# Mutating a nanobody against dihydroanticapsin 7-dehydrogenase

The target was bacterial dihydroanticapsin 7-dehydrogenase.

Target sequence: MNSELEGRIAIVTGSGGGIGFGIAERLGRAGAKVVVAEINLTTGKKAVQKLNGAGLKASLVETDVCSPESVNSLVDNVMADYGRIDILINNAGVAKMGPTETFPLDDWYTQSDIMYNGAFLCIRAIGQVMLEQRKGVILNVCSIGGMGAWPLRASYNSTKAAVISLTENIGAEWARRGVRVVGVAPGVTWTAMLKNAVDQGFASLEEYNRRTPMGRVGEVDEIASVVQFLVSDRASYITATVVTVDGGWVAWGNLPF

Starting nanobody, numbered sequentially along the chain: QVQLVESGGGLVQAGGSLRLSCTASGYVSSFDFMAWYRQAPGKERELVAAIMDTTMPNYADSVKGRFTISRDNTKNTVSLQMDSLKPEDTAVYYCNAIDFGFYDDDVDEFWGQGTQVTVSS

Predicted complex (target, then binder):
Amino acid sequence: MNSELEGRIAIVTGSGGGIGFGIAERLGRAGAKVVVAEINLTTGKKAVQKLNGAGLKASLVETDVCSPESVNSLVDNVMADYGRIDILINNAGVAKMGPTETFPLDDWYTQSDIMYNGAFLCIRAIGQVMLEQRKGVILNVCSIGGMGAWPLRASYNSTKAAVISLTENIGAEWARRGVRVVGVAPGVTWTAMLKNAVDQGFASLEEYNRRTPMGRVGEVDEIASVVQFLVSDRASYITATVVTVDGGWVAWGNLPF
Amino acid sequence: QVQLVESGGGLVQAGGSLRLSCTASGYVSSFDFMAWYRQAPGKERELVAAIMDTTMPNYADSVKGRFTISRDNTKNTVSLQMDSLKPEDTAVYYCNAIDFGFYDDDVDEFWGQGTQVTVSS
């Protein structure tokens, strides 16, 4: 445990589970007060109970990142409670895949709304606070899927590529105004989603391990550890960029060695 | 609140066919995975077939080429067409459905009560 984020107010969207919860836990253990911004109240309450039960400071705000009114209410609640916002983690997301020519349109619109429009809405509303403070860090959870082709993932991957562009553009725009905007692009990570895909025969852990230069998939805490660094003052000269955390996946363009 | 209801089980002669159906009620979003599992007497429950999203099926080796899984998103129904049935296919068949929601650690997972399939020689 350390205190490098002591007293910081951190909002993590979609932090009821998975990578979002891992980030929330890491930031809390570093001394931050964590706001779980979650649309699923059952999952969100469980997440806050786990964090508080571990001696961390956490609270829940019901948030639909697709609703400007909900996002404004999130800001109002956090400002009423704490008077500042230091860290925003845009992690809310959903993954659906399938052949492009039969991909359900509702799934297409939902993915882009949550991950792209939702990230934008949170950046817009919370960024206003951070710009007034002249201090803040926004981290977008991207994906290596936004950096290359993955058949059957046109919706998810194109949306994540848009988030990479959003990170770079706003990071450059706000750099002189005390606000950093960074991203992390996870590779294949051992989440409940991946476990279920392996269990039901839609994914092969052996194949992912063989394809990954480090020979294994990543763990949630290996992503969350990088996020903690990127939002800390140790990363003060890092902005407008996305760090891959992928065991070397993106860099490897040739046959297994 | 959410209920998965199986139908279509029964007794059939070896070489025959059955079609199982499972309809979800009380759930407002689509499922990421829907699947059929089975449990024969004295054995552990095993995956028979799964369908990811709407179009990506996967089958256990023992049923490939004989069983076909499909889903109807307008009725929130998953079906298993079972052809060329063998006595070893005798089991209780369970419907399973999984939704990851916004992301993913408290996956919503649901099970049906099961339907008996008996294949006589």
């Amino acid at each position: 445990m350390n205190s490098e984020l002591e007293g910081r107010i951190a909002i993590v969207t979609g932090s009821g589970g998975g990578i979002g919860f891992g980030i929330a836990e890491r930031l809390g253990r570093a001394g931050a007060k964590v706001v779980v911004a979650e649309i699923n109240l059952t999952t969100g309450k469980k997440a806050v109970q786990k964090l508080n039960g571990a001696g961390l400071k956490a609270s829940l705000v019901e948030t639909d990142v697709c609703s400007p009114e909900s996002v404004n209410s999130l800001v109002d609640n956090v400002m009423a409670d704490y008077g500042r916002i230091d860290i925003l983690i845009n992690n809310a997301g959903v993954a659906k895949m399938g052949p492009t020519e039969t991909f359900p349109l509702d799934d297409w619109y939902t993915q882009s709304d949550i991950m792209y429009n939702g990230a934008f809405l949170c950046i817009r509303a919370i960024g206003q606070v951070m710009l007034e403070q002249r201090k803040g860090v926004i981290l977008n959870v991207c994906s290596i899927g936004g950096m290359g082709a993955w058949p059957l993932r046109a919706s998810y991957n194109s949306t994540k590529a848009a988030v990479i562009s959003l990170t770079e553009n706003i990071g450059a725009e706000w750099a002189r105004r005390g606000v950093r905007v960074v991203g992390v692009a996870p590779g294949v990570t051992w989440t409940a989603m991946l476990k279920n895909a392996v269990d039901q025969g839609f994914a092969s852990l052996e194949e992912y391990n063989r394809r990954t230069p480090m020979g294994r998939v990543g763990e949630v805490d290996e992503i969350a550890s990088v996020v903690q660094f990127l939002v800390s003052d140790r990363a003060s000269y890092i902005t407008a960029t996305v760090v891959t955390v992928d065991g070397g996946w993106v860099a490897w363009g040739n046959l297994p060695f | 609140q959410v209920q998965l209801v199986e139908s279509g089980g029964g007794l059939v002669q070896a070489g025959g066919s059955l079609r199982l159906s499972c309809t979800a009620s009380g759930y407002v979003s689509s499922f990421d995975f829907m699947a059929w599992y089975r449990q024969a007497p004295g054995k552990e429950r095993e995956l028979v077939a799964a369908i990811m999203d709407t179009t990506m099926p996967n089958y256990a080796d023992s049923v490939k080429g004989r069983f076909t899984i499909s889903r109807d998103n307008t009725k929130n129904t998953v079906s298993l067409q079972m052809d060329s049935l063998k006595p070893e296919d005798t089991a209780v068949y369970y419907c399973n459905a999984i939704d990851f929601g916004f992301y993913d650690d408290d996956v919503d997972e649901f099970w049906g009560q099961g339907t008996q399939v008996t294949v006589s020689s």

All structures and outcomes here were predicted by a model, and none was measured in a lab.

## CDR2 position 50 and the CDR3 loop

The first mutant, alanine 50 to tyrosine in CDR2 with aspartate 105 to glycine in CDR3, came out far behind the starting design in the prediction. Binder Ala50 had rested against target Gln200 and Phe202, while binder Asp105 only grazed target Gly17 and Lys50. The mutant could not be placed reliably on the target. Crowding by the tyrosine was plausible, but the two mutations were not separated. The starting design remained the reference, the best design so far.

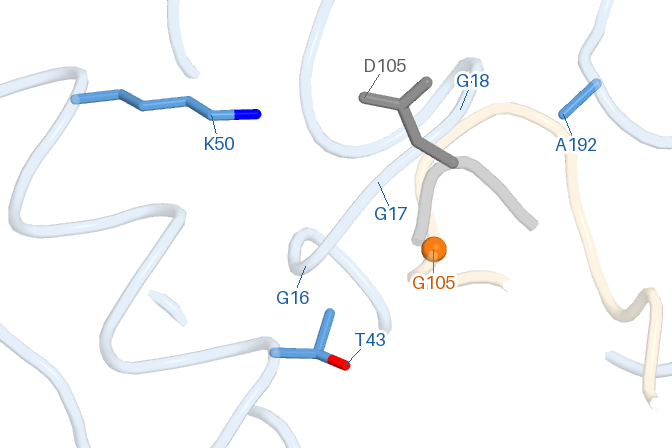
Aspartate 105 to glycine, laid onto the earlier pose, with the old side chain gray, the new residue orange, and target residues including Gly17 and Lys50 blue. These views use one predicted model apiece and draw its polar contacts as dashes; only those that persist from model to model count as bonds in the text.

Tyrosine 103 to arginine with aspartate 104 to threonine, both in CDR3, was predicted to be neutral. The pose shifted, and the tyrosine's packing against target Met193 gave way to faint arginine contacts with target Gly16, Gly17, Gly18 and Thr43. Binder position 104 stayed marginal, while binder Asp53 gained contact with target Lys96. Neither mutation was kept.

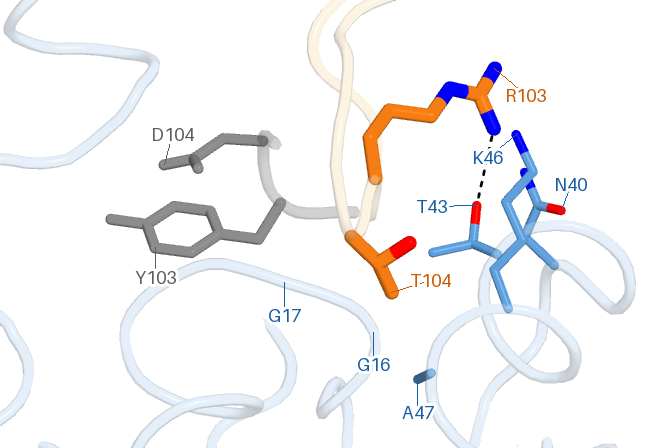
Tyrosine 103 to arginine and aspartate 104 to threonine near target Gly16, Gly17 and Thr43, with the old binder laid onto the new pose.

Tyrosine 103 to glycine, alone, came out level with the reference in silico and was not retained. The glycine merely brushed the target's Gly16 to Gly18 loop. Losing the whole ring cost little, which suggested that its contact with target Met193 was worth little in this pose.

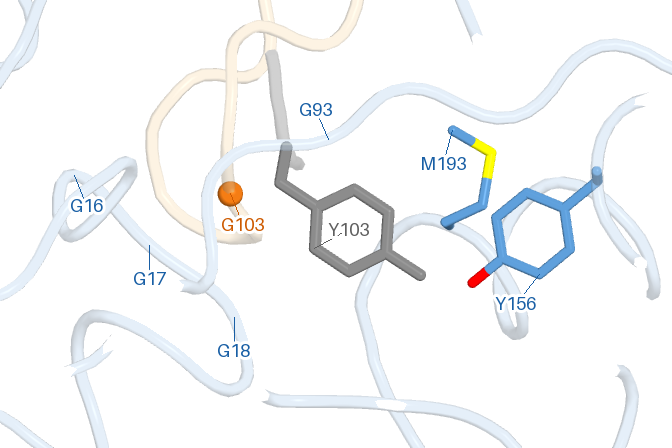
Tyrosine 103 to glycine, with target Gly16, Gly17, Gly18 and Met193.

Phenylalanine 102 to arginine, in CDR3, outperformed the reference in silico. The arginine kept the ring's contacts with target Ile39 and Ile114 and added a salt bridge to target Asp64. A hydrocarbon stem with a positive tip probably suited this nonpolar patch bordered by an acid. Nearby, binder Asp104 gained packing on target Val94 and a hydrogen bond to the target's Ala95 backbone, and binder Asp105 met target Gly16. This mutant became the reference.

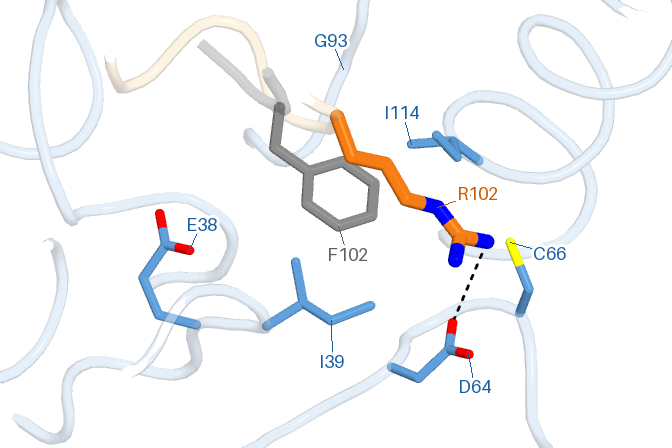
Phenylalanine 102 to arginine, with target Ile39, Asp64 and Ile114.

For tyrosine 103 to arginine with aspartate 105 to glycine, the predicted effect was negative. In the new reference, binder Tyr103 occupied a pocket of target Gly14, Ile39, Val65, Ala92 and Ile114, hydrogen bonding to the target backbone at Thr63 and Val65. Its replacement reached both isoleucines and target Asp64 but lacked those backbone bonds, and binder Arg102 lost target Ile39, as though the arginines competed. The glycine removed a charge close to target Glu38, but also the packing on target Gly16. The pair was dropped, with the blame unresolved.

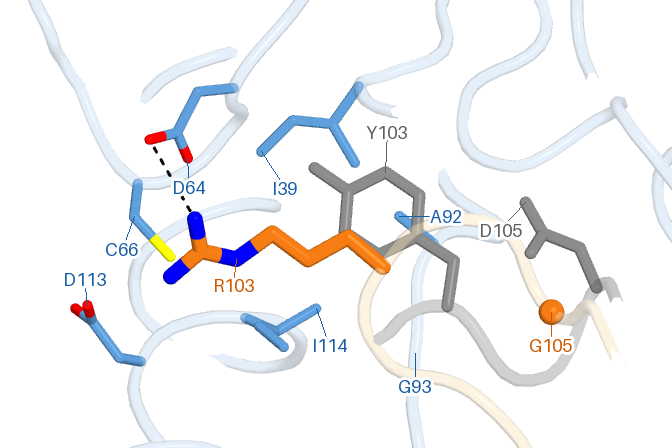
Tyrosine 103 to arginine and aspartate 105 to glycine, with target Ile39, Asp64, Ala92 and Ile114.

Alanine 50 to glycine was predicted to be deleterious and was discarded. Without the methyl group that had met target Gln200 and Phe202, only a faint touch on the latter remained. Binder Asp104 and Asp106 also lost hydrogen bonds to target Ala95 and Thr43, respectively. The methyl seemed to fill a small space that helped seat the nanobody.

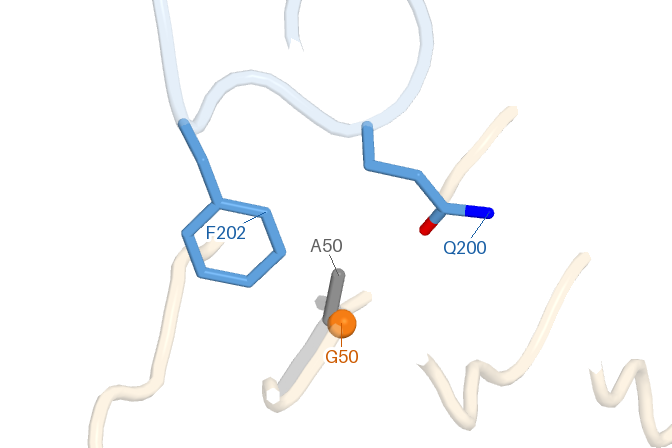
Alanine 50 to glycine, with target Gln200 and Phe202.

## CDR1, CDR2 and CDR3 around target Phe202 and beyond

Phenylalanine 33 to leucine in CDR1, with aspartate 104 to serine in CDR3, came out ahead in the prediction. The leucine held target Asn196, Gln200 and Phe202 but no longer reached Ala197. The serine lay against target Gly17, away from the aspartate's site at target Gly93 to Ala95. Binder Tyr103 gained hydrogen bonds to target Asp64 and Gly93, while binder Arg102 lost its salt bridge. The CDR3 rearrangement may have helped, though neither mutation was isolated. Both were carried forward.

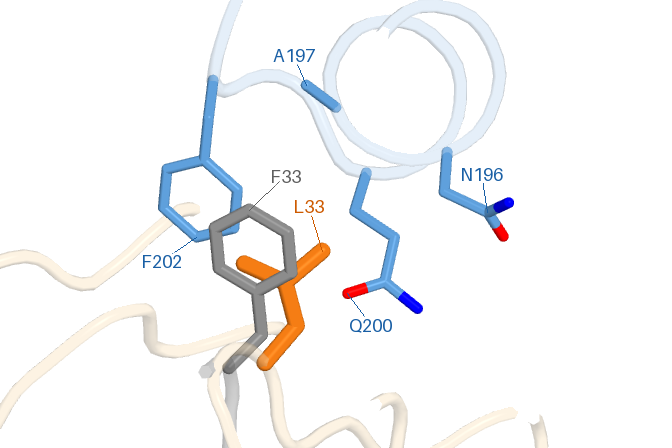
Phenylalanine 33 to leucine, with target Asn196, Ala197, Gln200 and Phe202.

Methionine 56 to isoleucine, in CDR2, was predicted to be neutral. Both side chains only skimmed target Phe202, as expected at the rim of an interface. A salt bridge appeared between binder Asp53 and target Lys96 without evident benefit, and the reference stood.

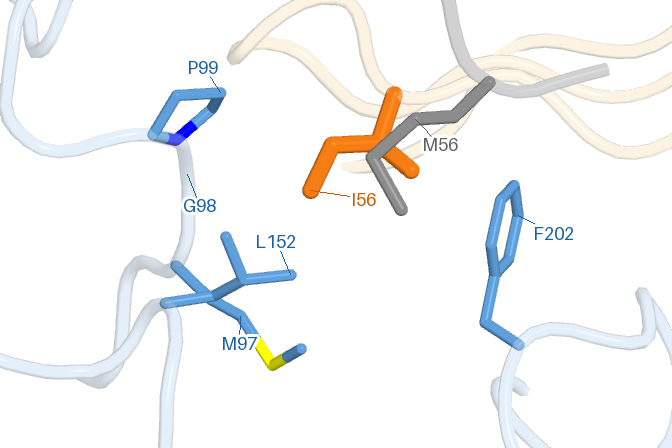
Methionine 56 to isoleucine, with target Met97, Pro99 and Phe202.

Methionine 52 to alanine, also in CDR2, made no appreciable difference in silico. Alanine still lay against target Phe202, so the longer side chain appeared dispensable. Binder Asn58 lost its contact with that ring, and binder Tyr103 gained one with target Glu38. The methionine stayed.

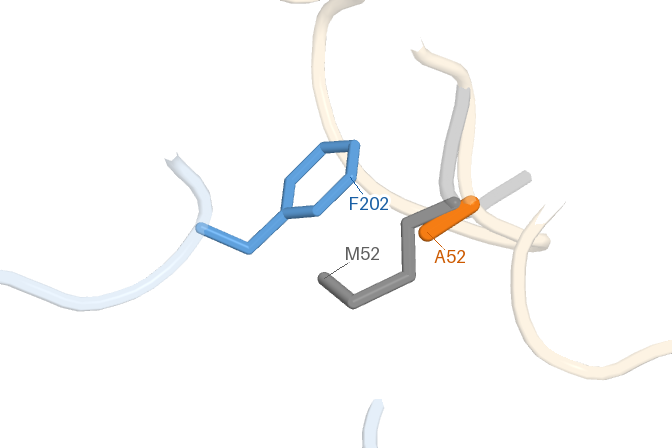
Methionine 52 to alanine, with target Phe202.

Alanine 50 to tryptophan with asparagine 58 to leucine, both in CDR2, was predicted to destabilize the complex severely. No dependable pose emerged. In the reference, binder Asn58 had hydrogen bonded to the backbone of target Gln200 and lain against target Gly201 and Phe202. A leucine side chain could not donate that bond, and tryptophan probably overfilled the alanine's space. Either could have been responsible, and both were rejected.

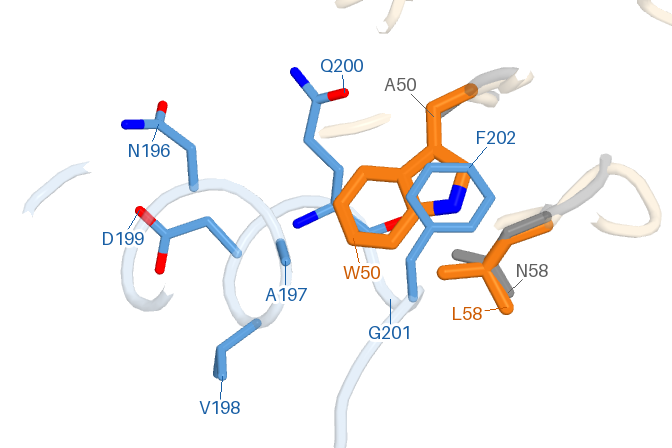
Alanine 50 to tryptophan and asparagine 58 to leucine, laid onto the earlier pose, with target Gln200, Gly201 and Phe202.

A mutant spanning all three CDRs, leucine 33 to phenylalanine, methionine 56 to isoleucine and aspartate 108 to phenylalanine, was predicted to be beneficial. The restored binder Phe33 regained target Ala197, and the isoleucine now met target Pro99. Binder Phe108 lightly touched target Asn40 and Thr43, where the aspartate had made no lasting contact. Binder Asp53 also formed a salt bridge with target Lys96, and binder Thr54 bonded to the target's Met97 backbone, although binder Asp105 lost hydrogen bonds. The isoleucine had been neutral alone, but the gain could not be assigned to any one mutation. All three entered the reference.

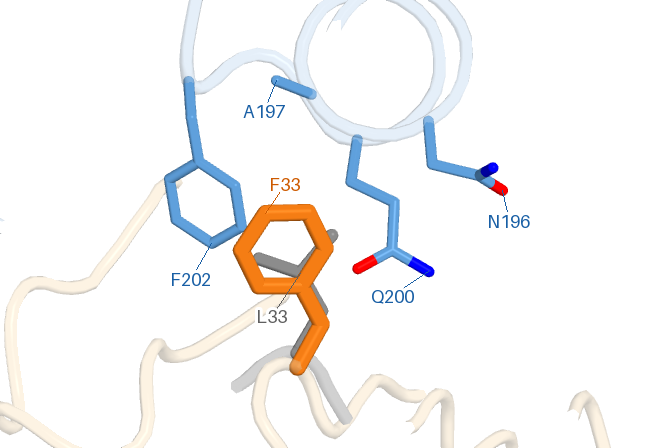
Leucine 33 to phenylalanine, with target Asn196, Ala197, Gln200 and Phe202.

## The target's Met97 loop and glycine-rich loop

Threonine 54 to serine in CDR2, with glycine 101 to serine in CDR3, underperformed in silico. Binder Thr54 had bonded to the target's Met97 backbone and packed against target Met97, Gly98 and Pro104, whereas Ser54 scarcely reached the proline. Binder position 101 stayed peripheral, moving from target Val94 toward Thr43. Losing threonine's methyl group or glycine's flexibility may have mattered, even though binder Asp53 took over the backbone bond. The pair was set aside.

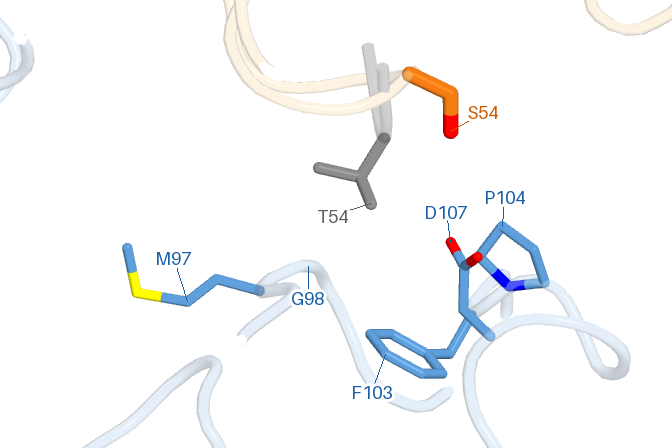
Threonine 54 to serine, with target Met97, Gly98 and Pro104.

The predicted effect of isoleucine 51 to lysine in CDR2, with serine 104 to glutamine in CDR3, was positive. Binder position 51 hardly touched target Phe202 before or after. The serine had lain against target Gly14 and Gly16 and bonded to target Glu38. The glutamine instead packed against target Val94, Ala95 and Met193 and hydrogen bonded to the Ala95 backbone. Binder Asp105 gained contacts with target Gly14 and Ser15, and binder Tyr103 traded its bonds to target Asp64 and Gly93 for one to Thr63. Glutamine's reach and amide offered a plausible explanation, but the lysine could not be excluded. Both were kept.

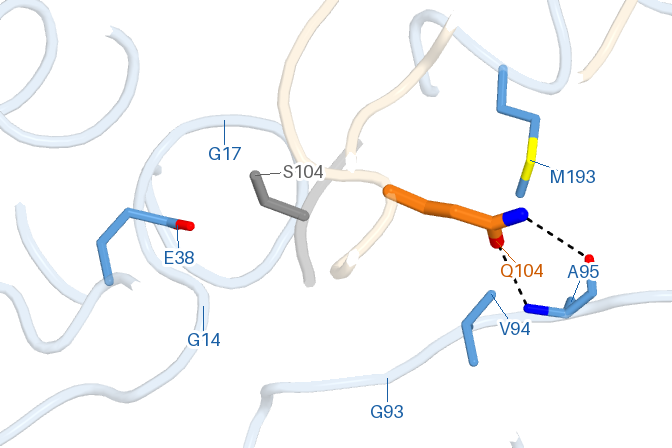
Serine 104 to glutamine, with target Glu38, Val94, Ala95 and Met193.

Threonine 54 to asparagine with tyrosine 103 to leucine came out far behind in the prediction. The asparagine preserved a hydrogen bond to target Met97 and contact with target Pro104. The leucine, however, lay against target Gly93 and Met193, outside the tyrosine's pocket and without its bonds to target Thr63 and Val65. Binder Gln104 also lost target Val94. Leaving the pocket seemed the likelier cause, though it was not tested alone. The reference was unchanged.

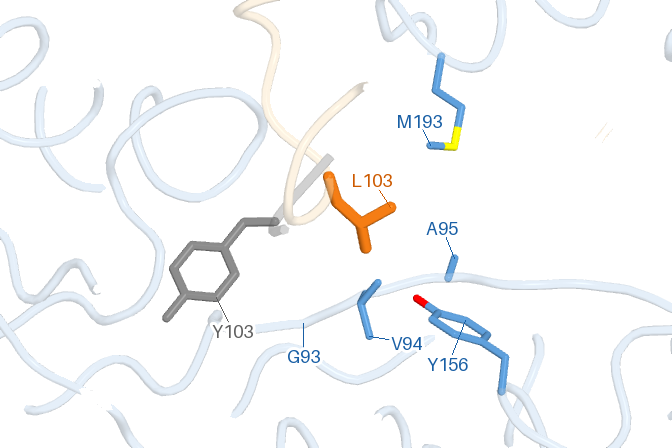
Tyrosine 103 to leucine near target Gly93, Val94 and Met193, with the old binder laid onto the new pose.

Aspartate 105 to tyrosine was predicted to be strongly deleterious and was not adopted. The aspartate had nestled into the glycine-rich loop, hydrogen bonding to the backbone of target Ser15, Gly16 and Gly17 despite the nearby charge of target Glu38. The tyrosine also bonded to that loop, and to Glu38, so local contacts did not explain the large loss. Its bulk may have disturbed binder Tyr103, which lost its bonds to target Thr63 and Val65, even as binder Arg102 regained its salt bridge.

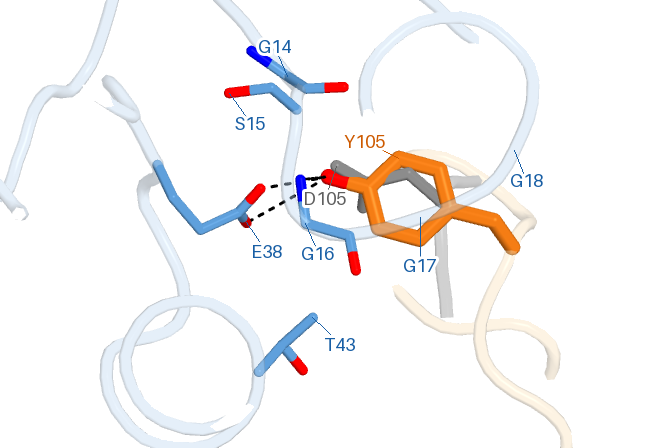
Aspartate 105 to tyrosine, with target Gly14 to Gly18, Glu38 and Thr43.

## The whole interface

The best design was the mutant that introduced binder Lys51 and Gln104, and it also differed from the start at Ile56, Arg102 and Phe108. It far outperformed the starting nanobody in silico, with a confidently predicted interface.

Final sequence: QVQLVESGGGLVQAGGSLRLSCTASGYVSSFDFMAWYRQAPGKERELVAAKMDTTIPNYADSVKGRFTISRDNTKNTVSLQMDSLKPEDTAVYYCNAIDFGRYQDDVFEFWGQGTQVTVSS

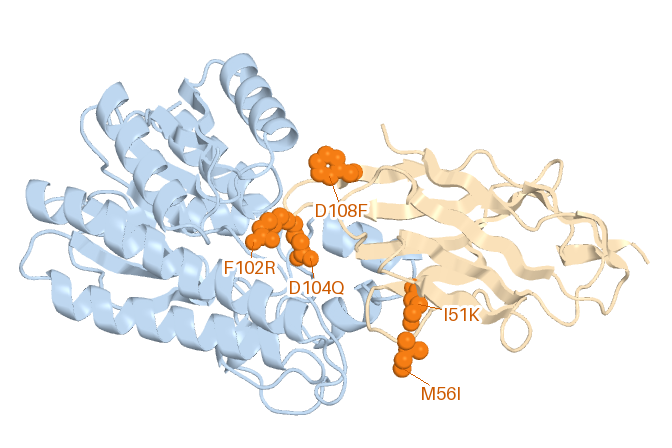
The final complex, with the target pale blue, the binder pale orange, and side chains that differ from the start as orange spheres.

The predictions favored a CDR3 that combined packing with hydrogen bonds to the target backbone. Arginine at binder position 102, beside target Ile39, Ile114 and Asp64, was the only gain isolated to one mutation, although its salt bridge did not persist. With it in place, the favored designs held binder Tyr103 in the pocket by target Val65, a long polar Gln104 against target Val94 and Ala95, and a compact Asp105 on the glycine-rich loop.

Around target Gln200 and Phe202, the predictions favored alanine at binder position 50, accompanied by a hydrophobic residue at 33 and a hydrogen-bonding Asn58. Binder Asp32 and Asp53 paired with target Lys96, and binder Thr54 held the adjacent backbone. Binder positions 52 and 56 tolerated the nonpolar replacements tried.

The predictions argued against glycine at binder position 50 and tyrosine at 105. On the less certain evidence of paired mutations, they also disfavored large aromatics at 50 and replacing Tyr103 once it occupied its pocket.